# Mutating an antibody Fv against a DUF721 domain-containing protein

The target is a DUF721 domain-containing protein from the Cyanobacteriota/Melainabacteria group.

Target sequence: MAEKLGNILDGLNYGIGQTIKVCEQLNLWAGINDDRVKKNTEAVSIRKKVLIVLTSSSAWAQELTFLKVELIKKFNALARCEAIVDIKFSPKLVGDRHA

Starting Fv, numbered sequentially along each chain: VH: EVQLVQSGAEVKKPGASVKVSCKASGYNFDDFGIHWVRQAPGQGLEWIGYIFPQLGRATYARKFQGRVTMTADTSTSTVYMELSSLRSEDTAVYYCARRPLGQGLPFRYWGQGTLVTVSS VL: DVQVTQSPSSLSASVGDRVTITCRSSQSLLDSDGINYLSWYLHKPGKAPQLLIYEASNLESGVPDRFSGSGSGTDFTLTISSLQPEDFATYYCQQGFHGKLTFGQGTKVEIK

This is the structural model for those sequences.
Amino acid sequence: MAEKLGNILDGLNYGIGQTIKVCEQLNLWAGINDDRVKKNTEAVSIRKKVLIVLTSSSAWAQELTFLKVELIKKFNALARCEAIVDIKFSPKLVGDRHA
Amino acid sequence: EVQLVQSGAEVKKPGASVKVSCKASGYNFDDFGIHWVRQAPGQGLEWIGYIFPQLGRATYARKFQGRVTMTADTSTSTVYMELSSLRSEDTAVYYCARRPLGQGLPFRYWGQGTLVTVSS
Amino acid sequence: DVQVTQSPSSLSASVGDRVTITCRSSQSLLDSDGINYLSWYLHKPGKAPQLLIYEASNLESGVPDRFSGSGSGTDFTLTISSLQPEDFATYYCQQGFHGKLTFGQGTKVEIK
Repeated sequence: MAEKLGNILDGLNYGIGQTIKVCEQLNLWAGINDDRVKKNTEAVSIRKKVLIVLTSSSAWAQELTFLKVELIKKFNALARCEAIVDIKFSPKLVGDRHA
Repeated sequence: EVQLVQSGAEVKKPGASVKVSCKASGYNFDDFGIHWVRQAPGQGLEWIGYIFPQLGRATYARKFQGRVTMTADTSTSTVYMELSSLRSEDTAVYYCARRPLGQGLPFRYWGQGTLVTVSS
Repeated sequence: DVQVTQSPSSLSASVGDRVTITCRSSQSLLDSDGINYLSWYLHKPGKAPQLLIYEASNLESGVPDRFSGSGSGTDFTLTISSLQPEDFATYYCQQGFHGKLTFGQGTKVEIK
């Protein structure tokens, strides 16, 4: 991890350093070795230890929410710490395209 | 007109396996998980597990882990639940069930039930 | 795991009585979306369970309005305002929010 640089930049409203650290943690979602989940989800932020994940459909959001205890375990195992305490799944199609 | 139609009653001996089917119609099969719930005589409802066809693997209640296998066949819109190493306490009516999207995730749709009797 | 506990386990009542059944959850069923993930079912021998109430308080289509649900968070109530002969059955609450589903142990409503 490039923690030194991130720490130096960490002074700006969660700073550039915080952004880099969050992006590294968001990549842990892809490290869950289930290609069907990866194909249908996108981790977009972590706020107050809640991982925010967009899904390709309401069906995926609903079914992954049911599985979230195991997904939190997998995520934190990869992080080697309690990086998250919850996951919120939100379908990209909620309210459709918001055009 | 969501329908869940289950296979017929089974009589098995202890130690055998049983495989119950649940054929779904009236919706896009891949978009919803199918859950299994049983009721033994004189007992309450008990959740066994579920399978989400798009994910392709199942989740089981701890009590049934190691004895139950659920599979989905998209080509026939059918879910199977296999319970092995049967005991007399596995005598029950087995239901498949499906939730709607949202609405607090109730079991709105139920199969008709399959009686499995385990006797020596 | 979230446990839900019903009270009472059984009760005797007459046609026309008001019946209340409680369901208590070991943790809150109210999610950040403002929804309580709690459902109520009626179950008769030989039939599949019938959904009565979803989201703690919403009446399922086709269910008579003598049935109502109330409560939020950890404490929930099913009320039958005037018991009818067809309402003698076992009632279950069920949480559907936390990872693995659990049913209450059931409340048998019997004719007095």

All structures and binding outcomes here are computed predictions, not measurements.

Variant 1. VH H35Y/F52V/Q54K is predicted to impair binding severely. In the starting design, VH F52 rests against target A59, W60 and E63, VH Q54 hydrogen-bonds to target W60 and R36, and VH H35 grazes target F66. The variant cannot be placed reliably, so its contacts are unknown. Valine may leave the aromatic ring's space unfilled, and lysine may be repelled by target R36.

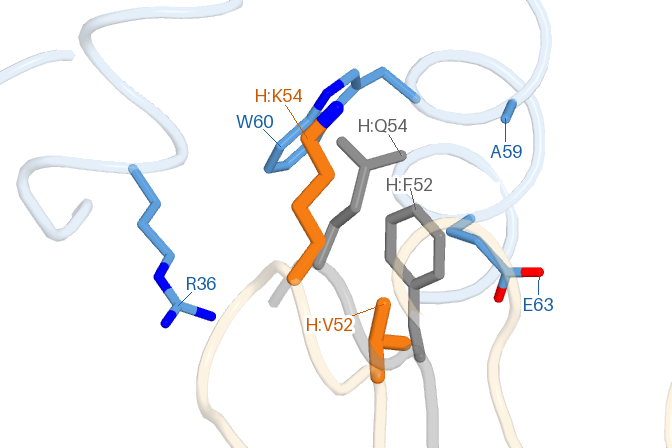
VH F52V/Q54K near target R36, A59, W60 and E63, with old side chains gray, new ones orange and target residues blue. In every panel, a dashed line is a polar contact in that particular model; the discussion ignores those that don't recur across predictions.

Variant 2. VH F52H/L55Q is far inferior to the starting design by the score. Both original side chains lie against target W60. Their replacements are more polar and plausibly cover a tryptophan less well, although the model offers no dependable complex to check this against.

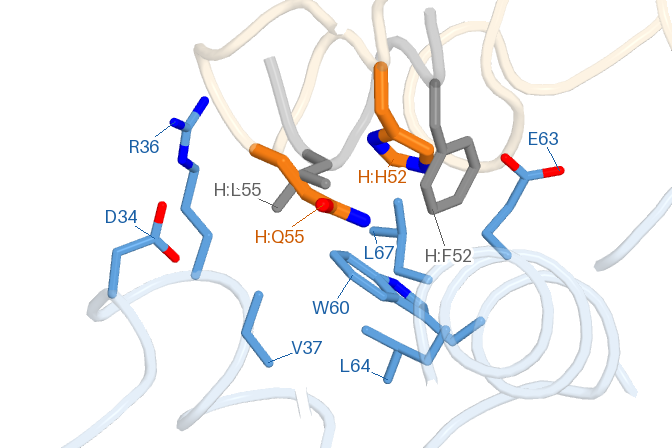
VH F52H/L55Q with target R36, V37, W60, E63 and L67.

Variant 3. The calculation strongly disfavors VH F52K/L101H. Lysine puts a flexible, charged chain where a ring meets target W60, and histidine replaces a leucine that touches target S58. Target E63 could in principle pair with the lysine, but no convincing binding mode emerges.

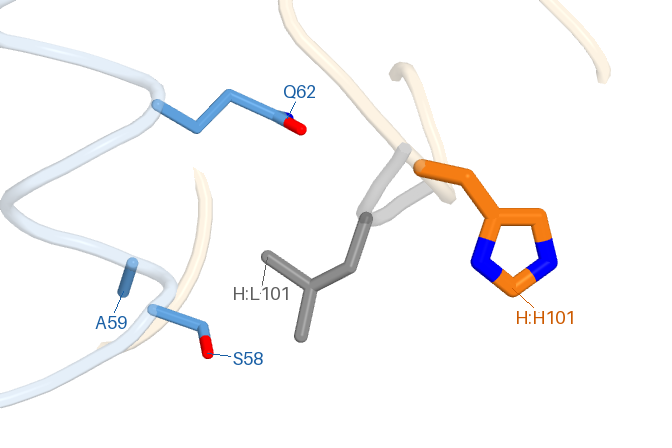
VH L101H, overlaid on the earlier pose, with target S58, A59 and Q62.

Variant 4. VH L55F with VL S32W/G99L is much less likely to bind, by the model. Originally VH L55 contacts target W60, while VL S32 and G99 only brush target K88 and F66, respectively. Every replacement is larger, so crowding is possible, but the complex is too uncertain to show where.

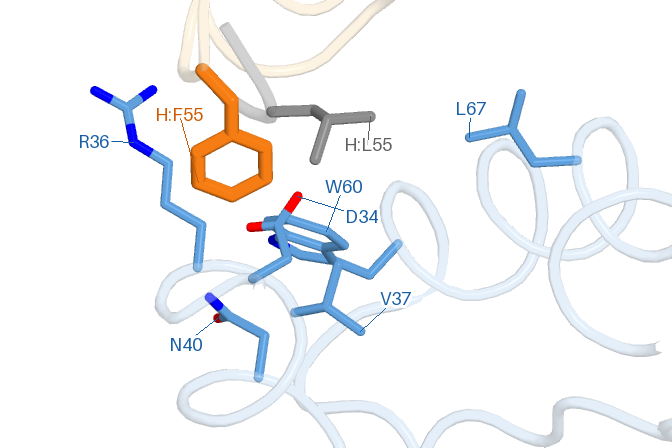
VH L55F, overlaid on the earlier pose, with target D34, R36, V37 and W60.

Variant 5. VH P100E/L101Y with VL S32D is predicted to impair binding. In the starting CDR-H3, the VH P100 backbone hydrogen-bonds to target Q62 and VH L101 leans on target S58. The new contacts are unresolved. Added carboxylates may be unwelcome on a target surface that already carries E63 and D86.

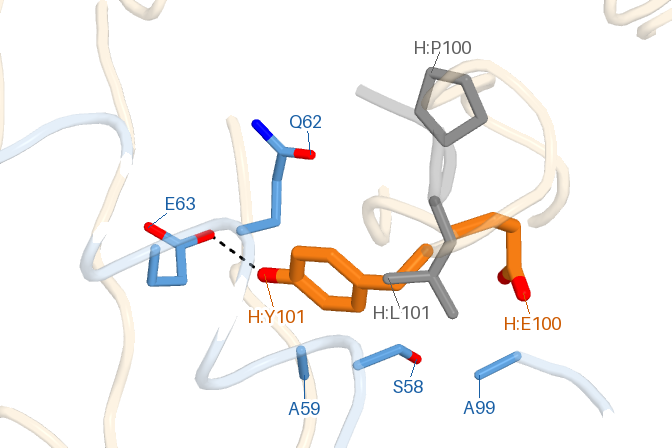
VH P100E/L101Y beside target S58, A59, Q62 and E63.

Variant 6. VH F52Y with VL G99P is heavily disfavored by the calculation. Tyrosine keeps the ring that meets target A59, W60 and E63, but adds a hydroxyl needing room and a partner. Proline restricts the CDR-L3 backbone near target F66. Either could explain why the model finds no settled arrangement.

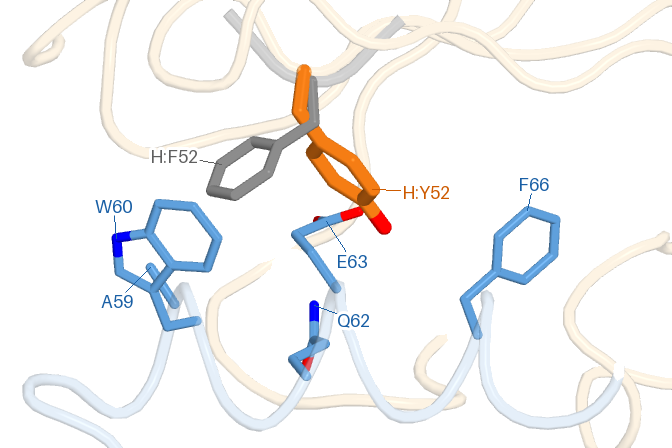
VH F52Y, overlaid on the earlier pose, with target A59, W60 and E63.

Variant 7. VH F32Y/P106G with VL G99S is predicted to improve binding and becomes the best design so far. Where glycine only skims target F66, VL S99 hydrogen-bonds to the target backbone at F66, L67, V69 and E70 and nestles against L67. A small hydroxyl side chain suits such exposed main chain. VH position 32 stays peripheral and VH position 106 has no lasting target contact, so serine is the likeliest contributor, though it is not tested alone. All three mutations carry forward.

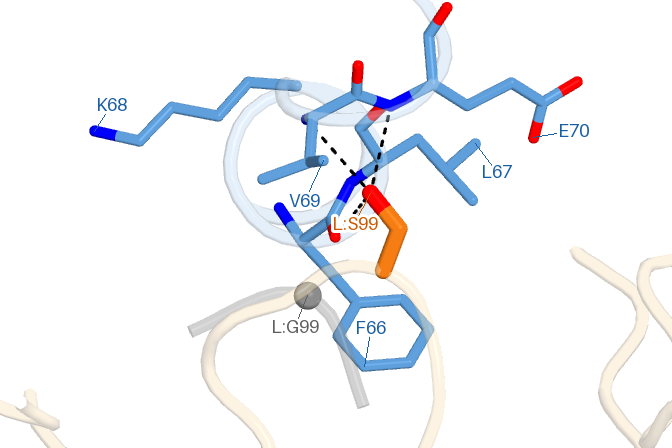
VL G99S beside target F66, L67, K68, V69 and E70.

Variant 8. VH D31I with VL D31L is far inferior by the score to variant 7. In that design, VH D31 touches target A59, and VL D31 forms a salt bridge with target K68 while lying near the like-charged target D86. Leucine would remove the repulsion but also the salt bridge, perhaps a poor trade. The variant's own placement is unreliable.

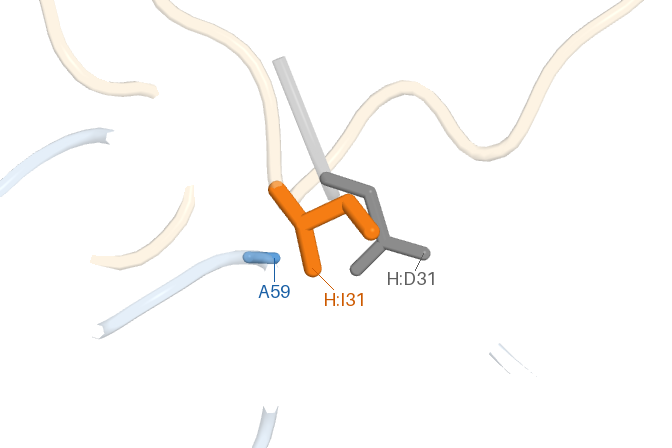
VH D31I, overlaid on the earlier pose, with target A59.

Variant 9. VH Y50W/L55Y leaves predicted binding about the same. Like the tyrosine, VH W50 hydrogen-bonds to target E63 and lies against target E63, F66 and L67. VH Y55 keeps the leucine's contacts with target R36 and W60, reaches target V37 and hydrogen-bonds to target D34. VH R57 also loses its close approach to the like-charged target K74. The contacts do not explain why these apparent gains bring no benefit, and neither mutation is kept.

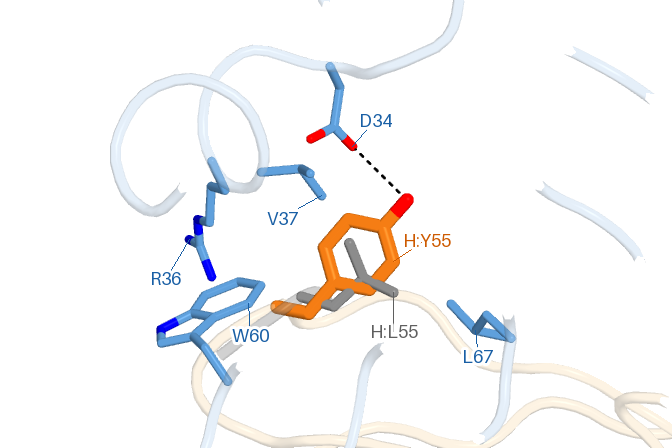
VH L55Y with target D34, R36, V37, W60 and L67.

Variant 10. By the model, VH D31S/F52E with VL G96T is much less likely to bind than the best design so far. Beforehand, VH D31 meets target A59, VH F52 covers target W60 and E63, and VL G96 grazes target F66. No trustworthy complex results. Glutamate is the natural suspect, since it removes the ring and would bring negative charge beside target E63.

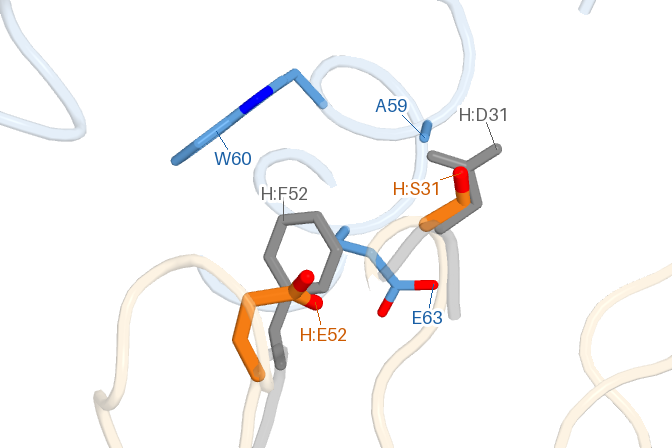
VH D31S/F52E, overlaid on the earlier pose, with target A59, W60 and E63.

Variant 11. VH L101D with VL G96T/F97G is predicted to impair binding greatly. In variant 7, VH L101 rests on target Q62 and VL F97 on target K68. Aspartate and glycine give up that nonpolar bulk, and glycine may also loosen CDR-L3. With the new geometry uncertain, the effect of VL G96T cannot be separated from theirs.

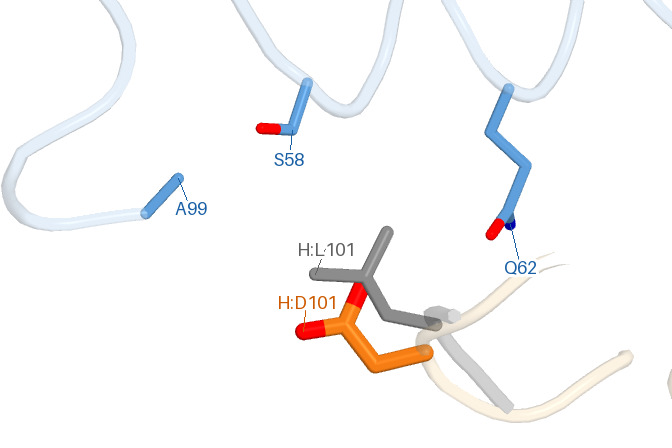
VH L101D, overlaid on the earlier pose, with target S58, Q62 and A99.

Variant 12. The calculation sharply disfavors VH L55P with VL F97T. VH L55 contacts target W60 and makes a backbone hydrogen bond to target R36. Proline lacks an amide hydrogen and could reshape this turn, while threonine shortens the VL side chain next to target K68. Both ideas remain inferences, as the variant has no well-defined placement.

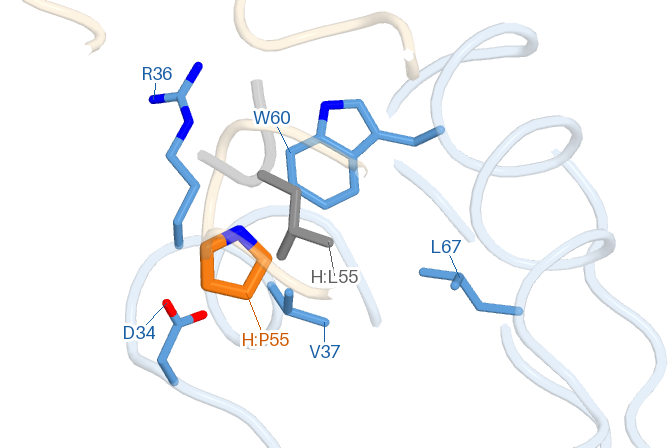
VH L55P with target D34, R36, V37, W60 and L67.

Variant 13. VH L105I with VL F97V is about level with variant 7 by the score and is not adopted. VH L105's faint contact with target F66 disappears, as does VL F97's contact with target K68, and neither replacement steadily engages the target. These contacts appear dispensable, so losing the VL F97 ring is probably not enough to explain variants 11 and 12.

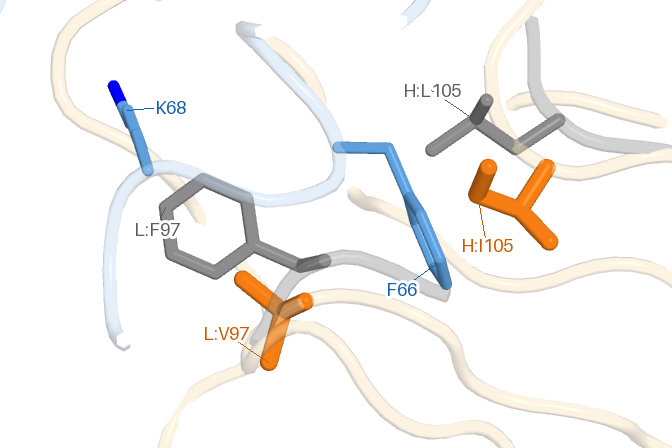
VH L105I and VL F97V with target F66 and K68.

Variant 14. VH Q54S/R99S is far less likely to bind, by the model. VH Q54 lies against target W60 and hydrogen-bonds to it, while VH R99 forms a salt bridge with target E63 and a hydrogen bond to the backbone of target Q62. Serine is probably too short for either role and supplies no charge. No credible complex is available to tell the losses apart.

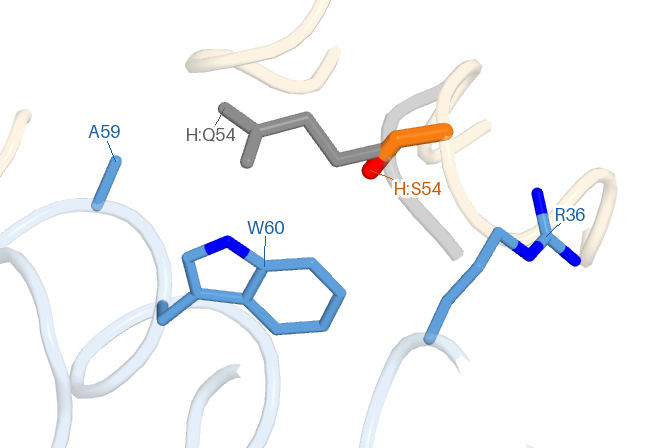
VH Q54S near target R36, A59 and W60.

Variant 15. VH P100R with VL G96T is favored by the calculation over variant 7, and both mutations are kept. VL T96 presses against target F66, which glycine hardly reaches, whereas VH R100 has no persistent target contact. Elsewhere, VH R99 gains contact with target F66, VH Y50 gains a hydrogen bond to the backbone of target E63, and the backbone hydrogen bond to target Q62 passes from VH G102 to G104. VH L101 leaves target Q62, and VL S99 loses its main-chain bond to target F66. Fuller enclosure of target F66 and a shifted CDR-H3 may both help. VL G96T also appears in variants 10 and 11, suggesting that its companions cause those losses, though no variant isolates it.

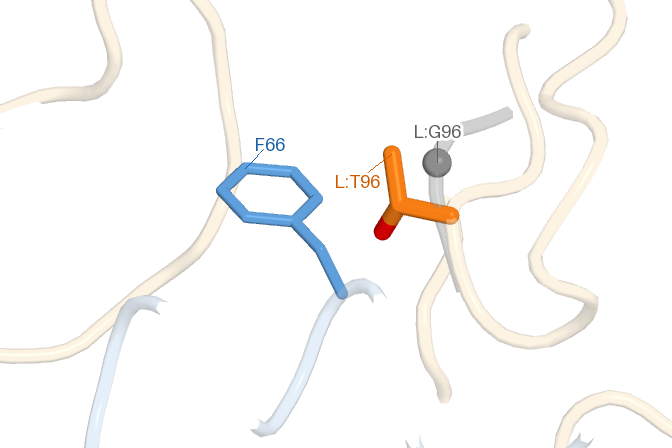
VL G96T beside target F66.

The best design overall is variant 15, carrying VH F32Y/P100R/P106G and VL G96T/G99S. It is far superior to the starting design by the score, and its interface is predicted with moderate confidence.

Final sequence: VH: EVQLVQSGAEVKKPGASVKVSCKASGYNFDDYGIHWVRQAPGQGLEWIGYIFPQLGRATYARKFQGRVTMTADTSTSTVYMELSSLRSEDTAVYYCARRRLGQGLGFRYWGQGTLVTVSS VL: DVQVTQSPSSLSASVGDRVTITCRSSQSLLDSDGINYLSWYLHKPGKAPQLLIYEASNLESGVPDRFSGSGSGTDFTLTISSLQPEDFATYYCQQTFHSKLTFGQGTKVEIK

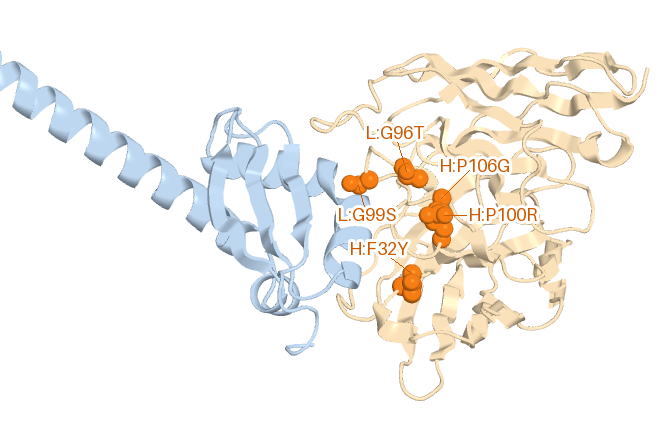
The whole final complex, with the target pale blue, the binder pale orange and side chains that differ from the start as orange spheres.

The predictions favor a binder that covers target W60 and F66 with aromatic and other largely nonpolar surfaces. VH F52, Q54 and L55 meet target W60, with the glutamine adding a hydrogen bond. VH H35, Y50, R99, L105 and F107 join VL T96 and L101 around target F66. In CDR-L3, small hydroxyl-bearing residues accompany both gains: threonine at VL 96 for packing and serine at VL 99 for bonding to the target backbone. The favored design also matches charges, pairing VH R99 with target E63, VH R57 with target E70, VL D31 with target K68 and VL D33 with target K88.

The model tolerates larger aromatics at VH 50 and 55 together, and isoleucine at VH 105 with valine at VL 97, without gain. It disfavors every variant that replaces VH F52, Q54, R99 or L101, either chain's D31, or VL S32, along with those placing proline at VH 55 or leucine or proline at VL 99. Because all these mutations come in combinations, they mark changes to treat with caution, and some may be harmless alone.